# Recognizing a charged helical surface on a DUF982 protein

A protein surface that mixes charged and small nonpolar side chains poses an awkward chemical problem. Its charges are already well solvated by water, while its alanines and valines offer little area to bury, so a partner must reconcile electrostatics with shape. The DUF982 domain-containing protein from *Mesorhizobium sediminum* presented such a surface, largely helical and rich in aspartate, glutamate and arginine. All structures and binding effects described here were computed, and however plausible, none was measured.

Target sequence: MRNAAFQRPVTVLVGLGFPRSIASVREVFAYLEDVPRLLRDEVYHATCDACRDALTERCSPQEAHDVFVAYARRRGVLLDEPLATTGLRSQGQLVRT

Starting minibinder, 63 residues: SNFFNYSEEEQRRLLARMSPVDRELAYALIRVIRKKGKNDKEYGRRAVMALLKVLGIDPEDAQ

The two are predicted to dock like this:
């Protein structure tokens, strides 16, 4: 399976707040394997599935990226990413929801 | 499933009540669920459970 690289790295906080740069779906899995068992809820498992699907080409790397970013932001571990809501973006100078 | 039984208008109303952070995740999950519902019921079920959690709906009440 391919690495499913992102167009730009995503930075998340690990452990006691150390930054980790994640640039591919495979690196997302390395991050997810370090998530404590207590924090592995329904959203965690859906994120794993989306990433697995990207590795097996059942979805695009961008779709898995978007799920992971949303997961990390909701958990409060995402660093410096603007919100992206696909159904709410418009064209032109107002590229937003 | 409770969410997907609503009309598209009701779905939009539910999503509009969410915080931007939760709505971002909900939209990302909805895209995955719509693809998976055709081919992989096990994976689709986990994504639906995650969506219901984000929506604040008790998964045990969504049948």
């Amino acid at each position: 399976m391919r690495n499913a690289a992102f167009q730009r790295p995503v930075t998340v906080l690990v452990g006691l707040g150390f930054p980790r740069s994640i640039a591919s779906v495979r690196e997302v899995f390395a991050y997810l394997e370090d998530v404590p068992r207590l924090l592995r809820d329904e959203v965690y498992h859906a994120t794993c599935d989306a990433c697995r699907d990207a590795l097996t080409e059942r979805c695009s790397p961008q779709e898995a990226h978007d799920v992971f970013v949303a997961y990390a932001r909701r958990r409060g571990v995402l660093l410096d990413e603007p919100l992206a809501t696909t159904g709410l973006r418009s064209q032109g100078q107002l590229v937003r929801t | 499933s409770n969410f997907f039984n609503y009309s598209e208008e009701e779905q939009r109303r539910l999503l509009a009540r969410m915080s931007p952070v939760d709505r971002e995740l909900a939209y990302a999950l909805i895209r995955v669920i719509r693809k998976k519902g055709k081919n992989d019921k096990e994976y689709g079920r986990r994504a639906v459970m995650a969506l219901l959690k984000v929506l604040g709906i008790d998964p045990e009440d969504a049948q």

The binder met the site mainly with its second and third helices. In helix 2, L25 lay against target V43 and A70, and A28 against target D66 and V67. Binder D22 and E24 paired with target R74 and R73, while binder R31, K35, K36, R46 and K53 reached target carboxylates. Each variant was made from the current lead, initially this design, and compared with it. All mutations refer to the binder.

## V21I and V54I

V21, in helix 2, rested against target R73 and R74, and V54, in helix 3, against R74. Changing both to isoleucine yielded a binder predicted to grip the target about as firmly as the current lead, which was retained. I21 kept the same partners, whereas I54 only grazed target V43 and R74. The extra methylene groups apparently fitted without filling any useful space.

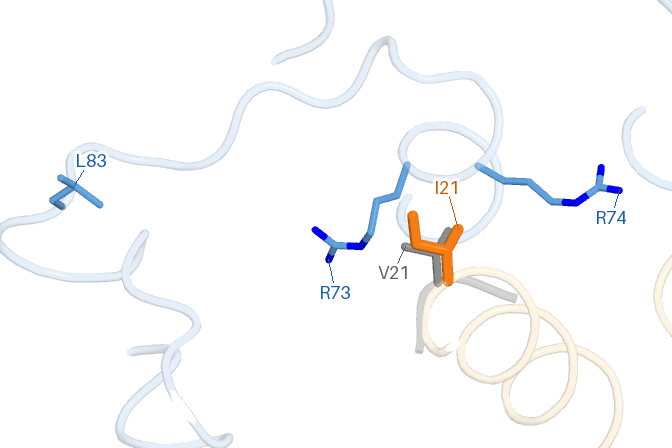
V21I beside target R73, R74 and L83, with the old side chain in gray, the new one in orange and target residues in blue. Each close-up shows one of several predicted models, with close polar atoms joined by dashes; the description keeps to bonds found in a majority of the models.

## R23E and A50L

R23, in helix 2, had no lasting target contact, while A50, in helix 3, sat against target E42 and V43. The pair of mutations was judged likely to be severely detrimental to binding and was dropped. No reliable complex emerged. Crowding by leucine where a methyl group had sufficed was a plausible cause, although the charge reversal could also have contributed.

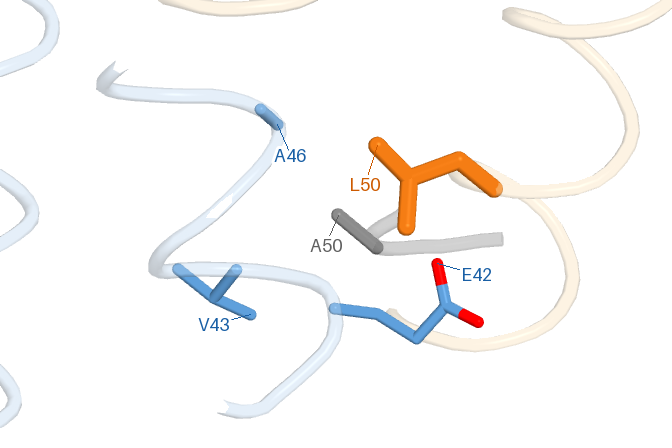
A50L near target E42, V43 and A46.

## K53I

K53, in helix 3, lay against target D41 and formed salt bridges with D41 and E42. The predicted change in binding for K53I was a large decrease, and lysine stayed. The variant had no dependable bound structure to inspect. Isoleucine both removed the charge and placed a branch next to the helical backbone, and this variant alone could not separate the two effects.

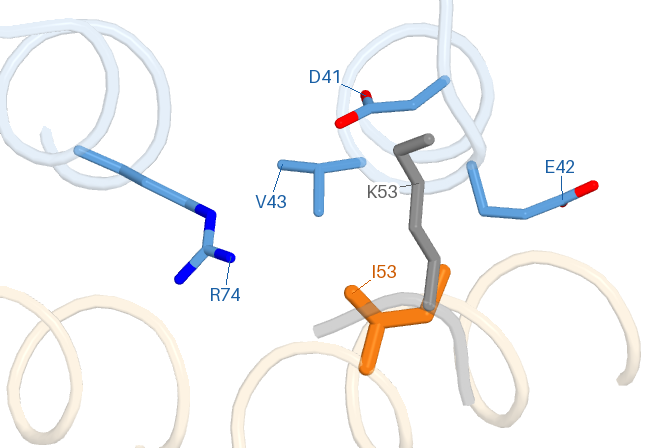
K53I near target D41, E42, V43 and R74.

## P20I and A50V

P20, in helix 2, only brushed target L83, and binder A50 touched target E42 and V43. Introducing P20I and A50V was predicted to lower binding sharply, so neither was kept. The binder's placement became uncertain. This second setback involving a larger residue at position 50 suggested a tight space, but the loss of proline near the start of a helix might also have mattered.

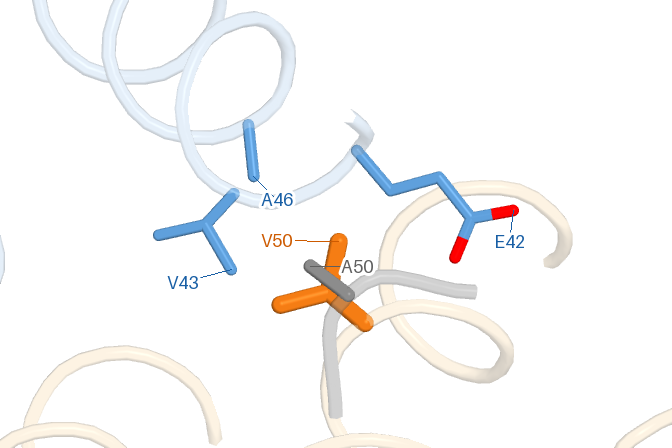
A50V beside target E42, V43 and A46.

## V21D and V54I

Binder V21 contacted target R73 and R74, and binder V54 contacted R74. Substituting aspartate and isoleucine, respectively, gave a binder expected to hold the target far less firmly than the current lead, and it was discarded. No convincing binding mode was found. Because V54I had been tolerated alongside V21I, suspicion fell on the aspartate. An acid might seem ideal beside arginines, but position 21 probably lay against their hydrocarbon stems, where a carboxylate would shed water with little compensation.

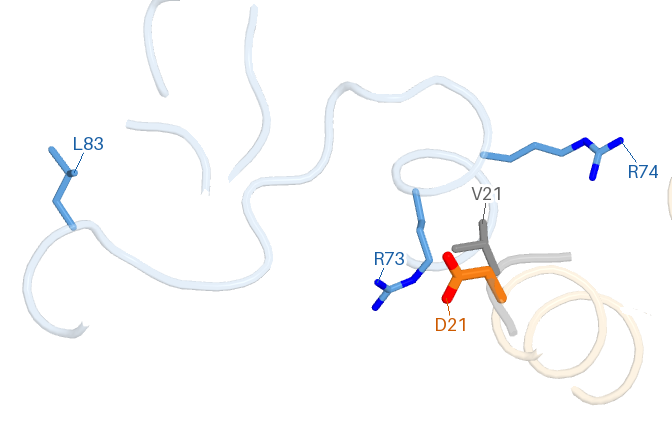
V21D next to target R73, R74 and L83.

## E24Y

E24, in helix 2, touched target A70 and L83, formed a salt bridge with R73 and hydrogen-bonded to the backbone of A84. Tyrosine here was predicted to be highly detrimental to binding, and the lead stood. The modelled complex was too uncertain to reveal new contacts. A neutral, bulky ring presumably could not replace a carboxylate whose charge and reach matched target R73.

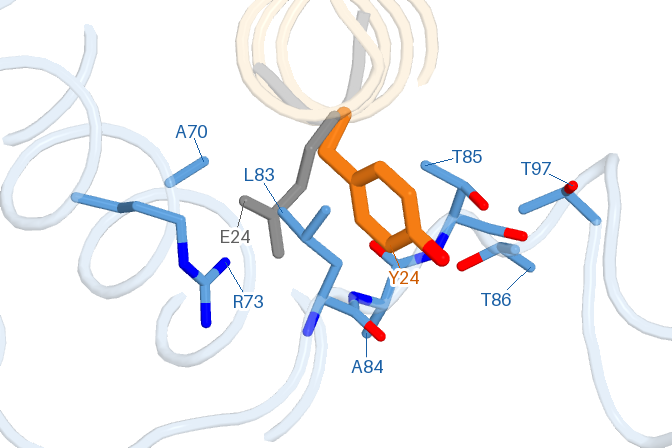
E24Y, with the variant laid onto the earlier design's pose, near target A70, R73, L83 and A84.

## K53Y

The lysine that paired with target D41 and E42 was next changed to tyrosine. The computed change in binding was essentially nil, and the lead remained. Y53 lay against target E42 and V43, and binder R46 gained packing against target H45 and D49. The salt bridges were therefore replaceable, perhaps because the ring supplied compensating surface. In hindsight, the difficulty with isoleucine more likely involved its shape than lost charge alone.

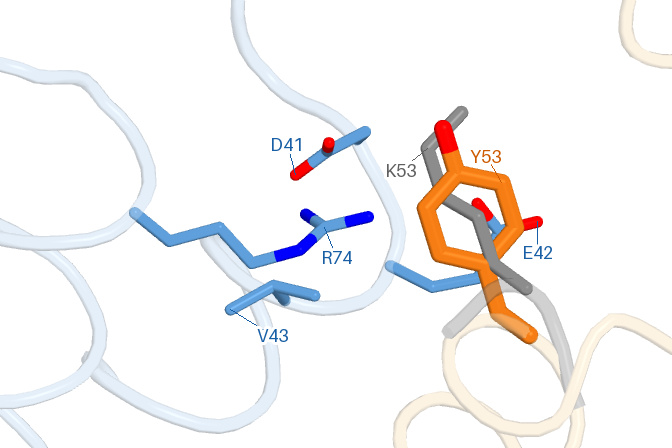
K53Y near target D41, E42, V43 and R74.

## L25F and A28E

In helix 2, L25 contacted target V43 and A70, while A28 contacted target D66 and V67. Introducing L25F with A28E was expected to weaken binding greatly, and both were abandoned. The variant found no well-defined position on the target. Phenylalanine may have overfilled a shallow nonpolar patch, and glutamate would have brought bulk and like charge toward target D66. Either could have been responsible.

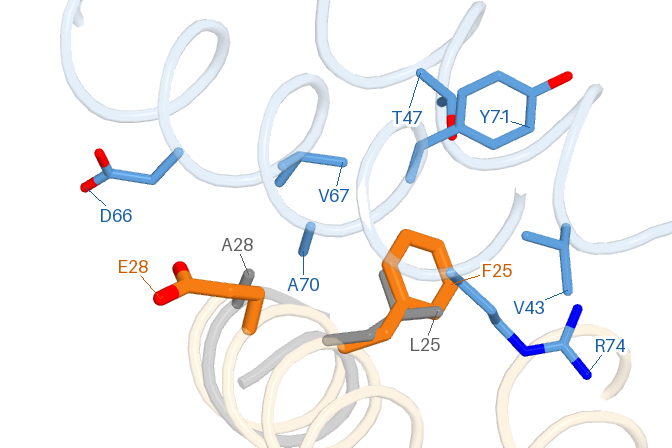
L25F and A28E facing target V43, D66, V67, A70 and Y71.

## A47L

A47, in helix 3, made only glancing contact with target A46. Leucine yielded a binder predicted to grip more firmly than the current lead, and this variant took its place. L47 settled against target A46 and D49. Elsewhere, binder V32 gained contact with target E63, while binder K53 stopped packing against target D41. Leucine, which suits helices well, probably spanned a gap that alanine had left open.

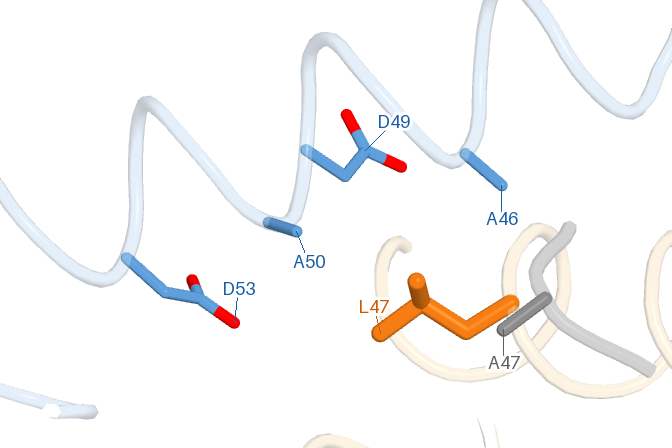
A47L near target A46, D49, A50 and D53.

## K35A and D58S

K35, in helix 2, lay against target E63 and formed a salt bridge with it, whereas the binder's loop residue D58 had no persistent partner. Together, the mutations were judged likely to be neutral for binding and were not adopted. A35 touched target C59, and S58 stayed clear of the target. Binder K36 gained packing against target D53, although binder D40 came near that same acid. The lost ion pair seemed dispensable, as solvent-exposed ones often are.

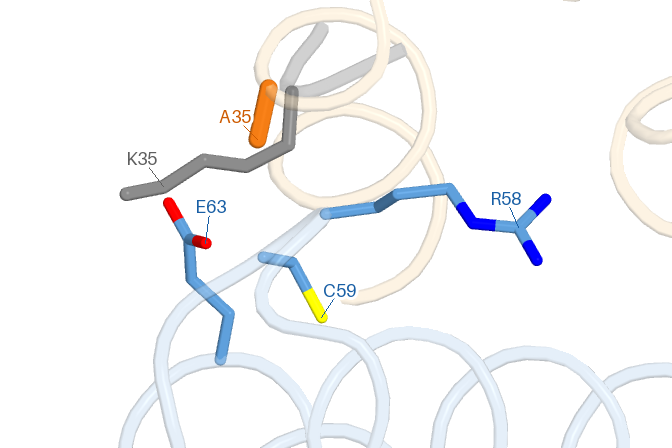
K35A near target R58, C59 and E63, with the old binder laid onto the new pose.

## R46P and L55A

In helix 3, R46 formed a salt bridge with target D49 but also lay near the like charge of target R52, and L55 made no regular target contact. The predicted change in binding for R46P with L55A was an increase, so both entered the current lead. P46 rested against target H45 and D49, A55 remained out of contact, and binder K36 gained packing against target D53. Proline is well tolerated in a helix's first turn, and here it may have provided a compact contact while removing repulsion. Its contribution was not separated from that of L55A.

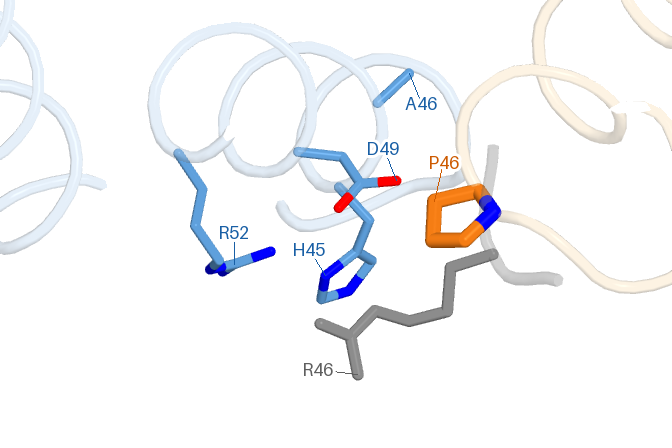
R46P near target H45, A46, D49 and R52.

## Y27Q and V32F

In helix 2, Y27 skimmed target T86, and V32 nestled against target A50, C59 and E63. Introducing Y27Q and V32F was predicted to reduce binding substantially, and the lead was unchanged. Q27 had no stable contact. F32 kept valine's partners and also reached target D53, but binder K36 lost its packing on D53 and binder L47 its packing on target D49. The ring may have wedged neighboring contacts apart, though an effect of Y27Q could not be excluded.

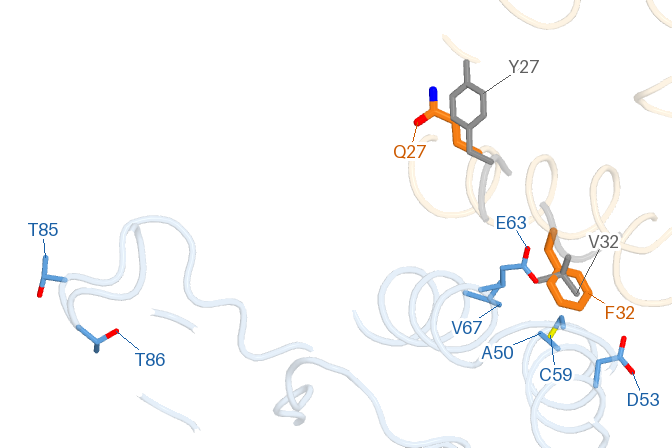
V32F and Y27Q with target A50, D53, C59, E63 and T86.

## K53F

In the current lead, K53 packed against target E42 and paired with D41 and E42. Phenylalanine gave a binder modelled to grip about equally well, and lysine was retained. Like tyrosine before it, F53 contacted target E42 and V43, though binder A50 lost its contact with V43. The position thus seemed to accept either a flexible cation or a flat ring, both lacking the β-branch of isoleucine.

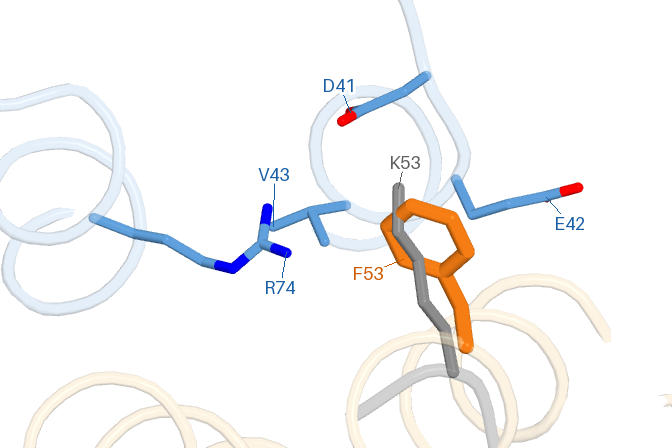
K53F near target D41, E42, V43 and R74.

## L52M

L52, in helix 3, had no sustained contact with the target. L52M appeared likely to be neutral for binding and was not carried forward. Methionine also made no lasting contact, and binder K36 ceased packing against target D53. Little effect was to be expected from exchanging similarly sized nonpolar residues outside the interface.

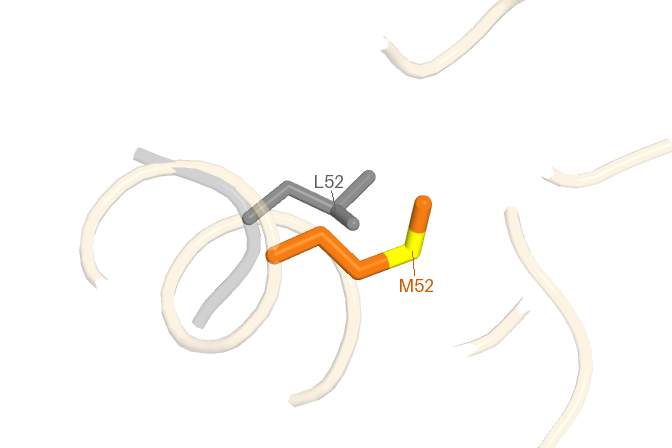
L52M, with no target residue close enough to be drawn.

## E24D and K35Y

Binder E24 lay against target A70, R73 and L83 and paired with R73, while binder K35 touched target C59 and E63 and paired with E63. The computed change in binding for E24D with K35Y was a decrease, so the lead stood. D24 preserved the salt bridge but lost the packing. Y35 contacted target R58 and C59, and binder K53 lost its bridge to target D41. Since position 35 had earlier tolerated losing its charge, the shortened acid was a reasonable suspect, although the bulk of tyrosine was another.

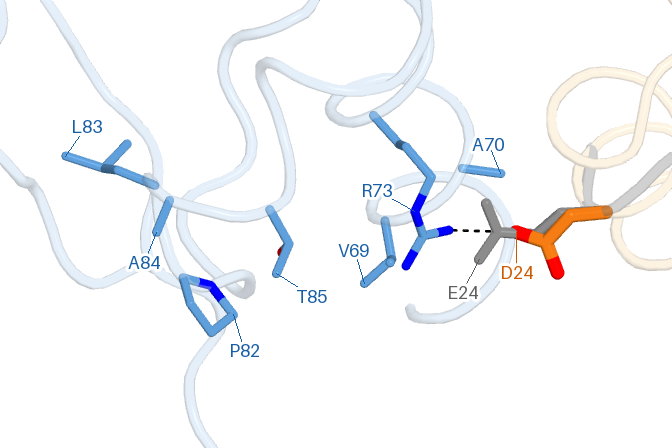
E24D near target A70, R73 and L83.

## R34K and R45Q

Neither R34, in helix 2, nor R45, in the loop before helix 3, touched the target consistently. Introducing R34K and R45Q was predicted to raise binding, and the variant became the current lead. Neither new residue engaged the target. Binder K36 no longer lay near the like charge of target R58, but it lost packing against target D53, as did binder L29 against target V67. These contacts did not clearly explain the gain.

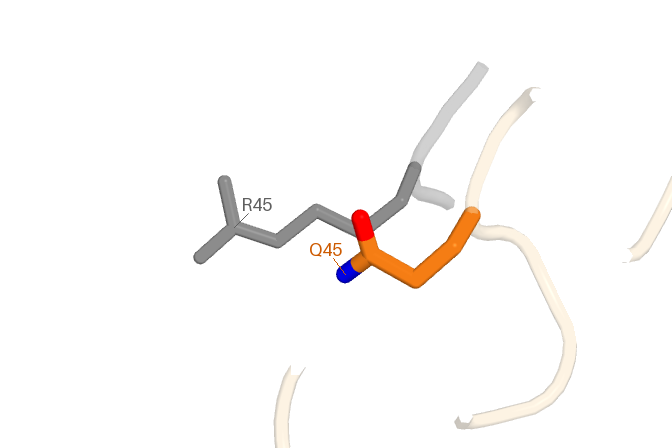
R45Q, with no target residue close enough to be drawn.

## The resulting design

The best design carried R34K, R45Q, R46P, A47L and L55A. It was predicted to bind far better than the starting design, with a confidently modelled interface.

Final sequence: SNFFNYSEEEQRRLLARMSPVDRELAYALIRVIKKKGKNDKEYGQPLVMALLKVAGIDPEDAQ

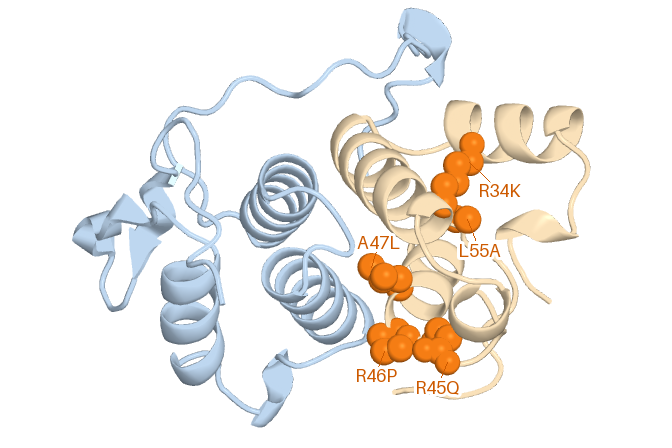
The whole final complex, with the target in pale blue, the binder in pale orange and the side chains that differ from the start as orange spheres.

## What the target favored

The predictions favored closely fitted nonpolar side chains. On the binder's helix 2, these were valine or isoleucine at 21 against target R73 and R74, leucine at 25 against V43 and A70, alanine at 28 against D66 and V67, and valine at 32 against A50 and E63. On helix 3, they were leucine at 47 against target A46 and D49, alanine at 50 against E42 and V43, and, less certainly, proline at 46 against H45 and D49. Only A47L produced a predicted gain on its own.

Among the charged positions, the models favored glutamate at 24, which both packed against and paired with target R73. Binder D22, R31 and K36 kept salt bridges to target R74, D66 and D53 but were never varied. Position 35 tolerated alanine, and position 53 accepted lysine, tyrosine or phenylalanine.

The clearest changes to avoid were tyrosine at 24 and isoleucine at 53. Evidence from paired mutations also argued against an acid at 21 or 28, a shorter acid at 24, and added bulk at 25, 32 or 50. In these predictions, a larger side chain helped where a gap remained, and a complementary charge was no substitute for fit.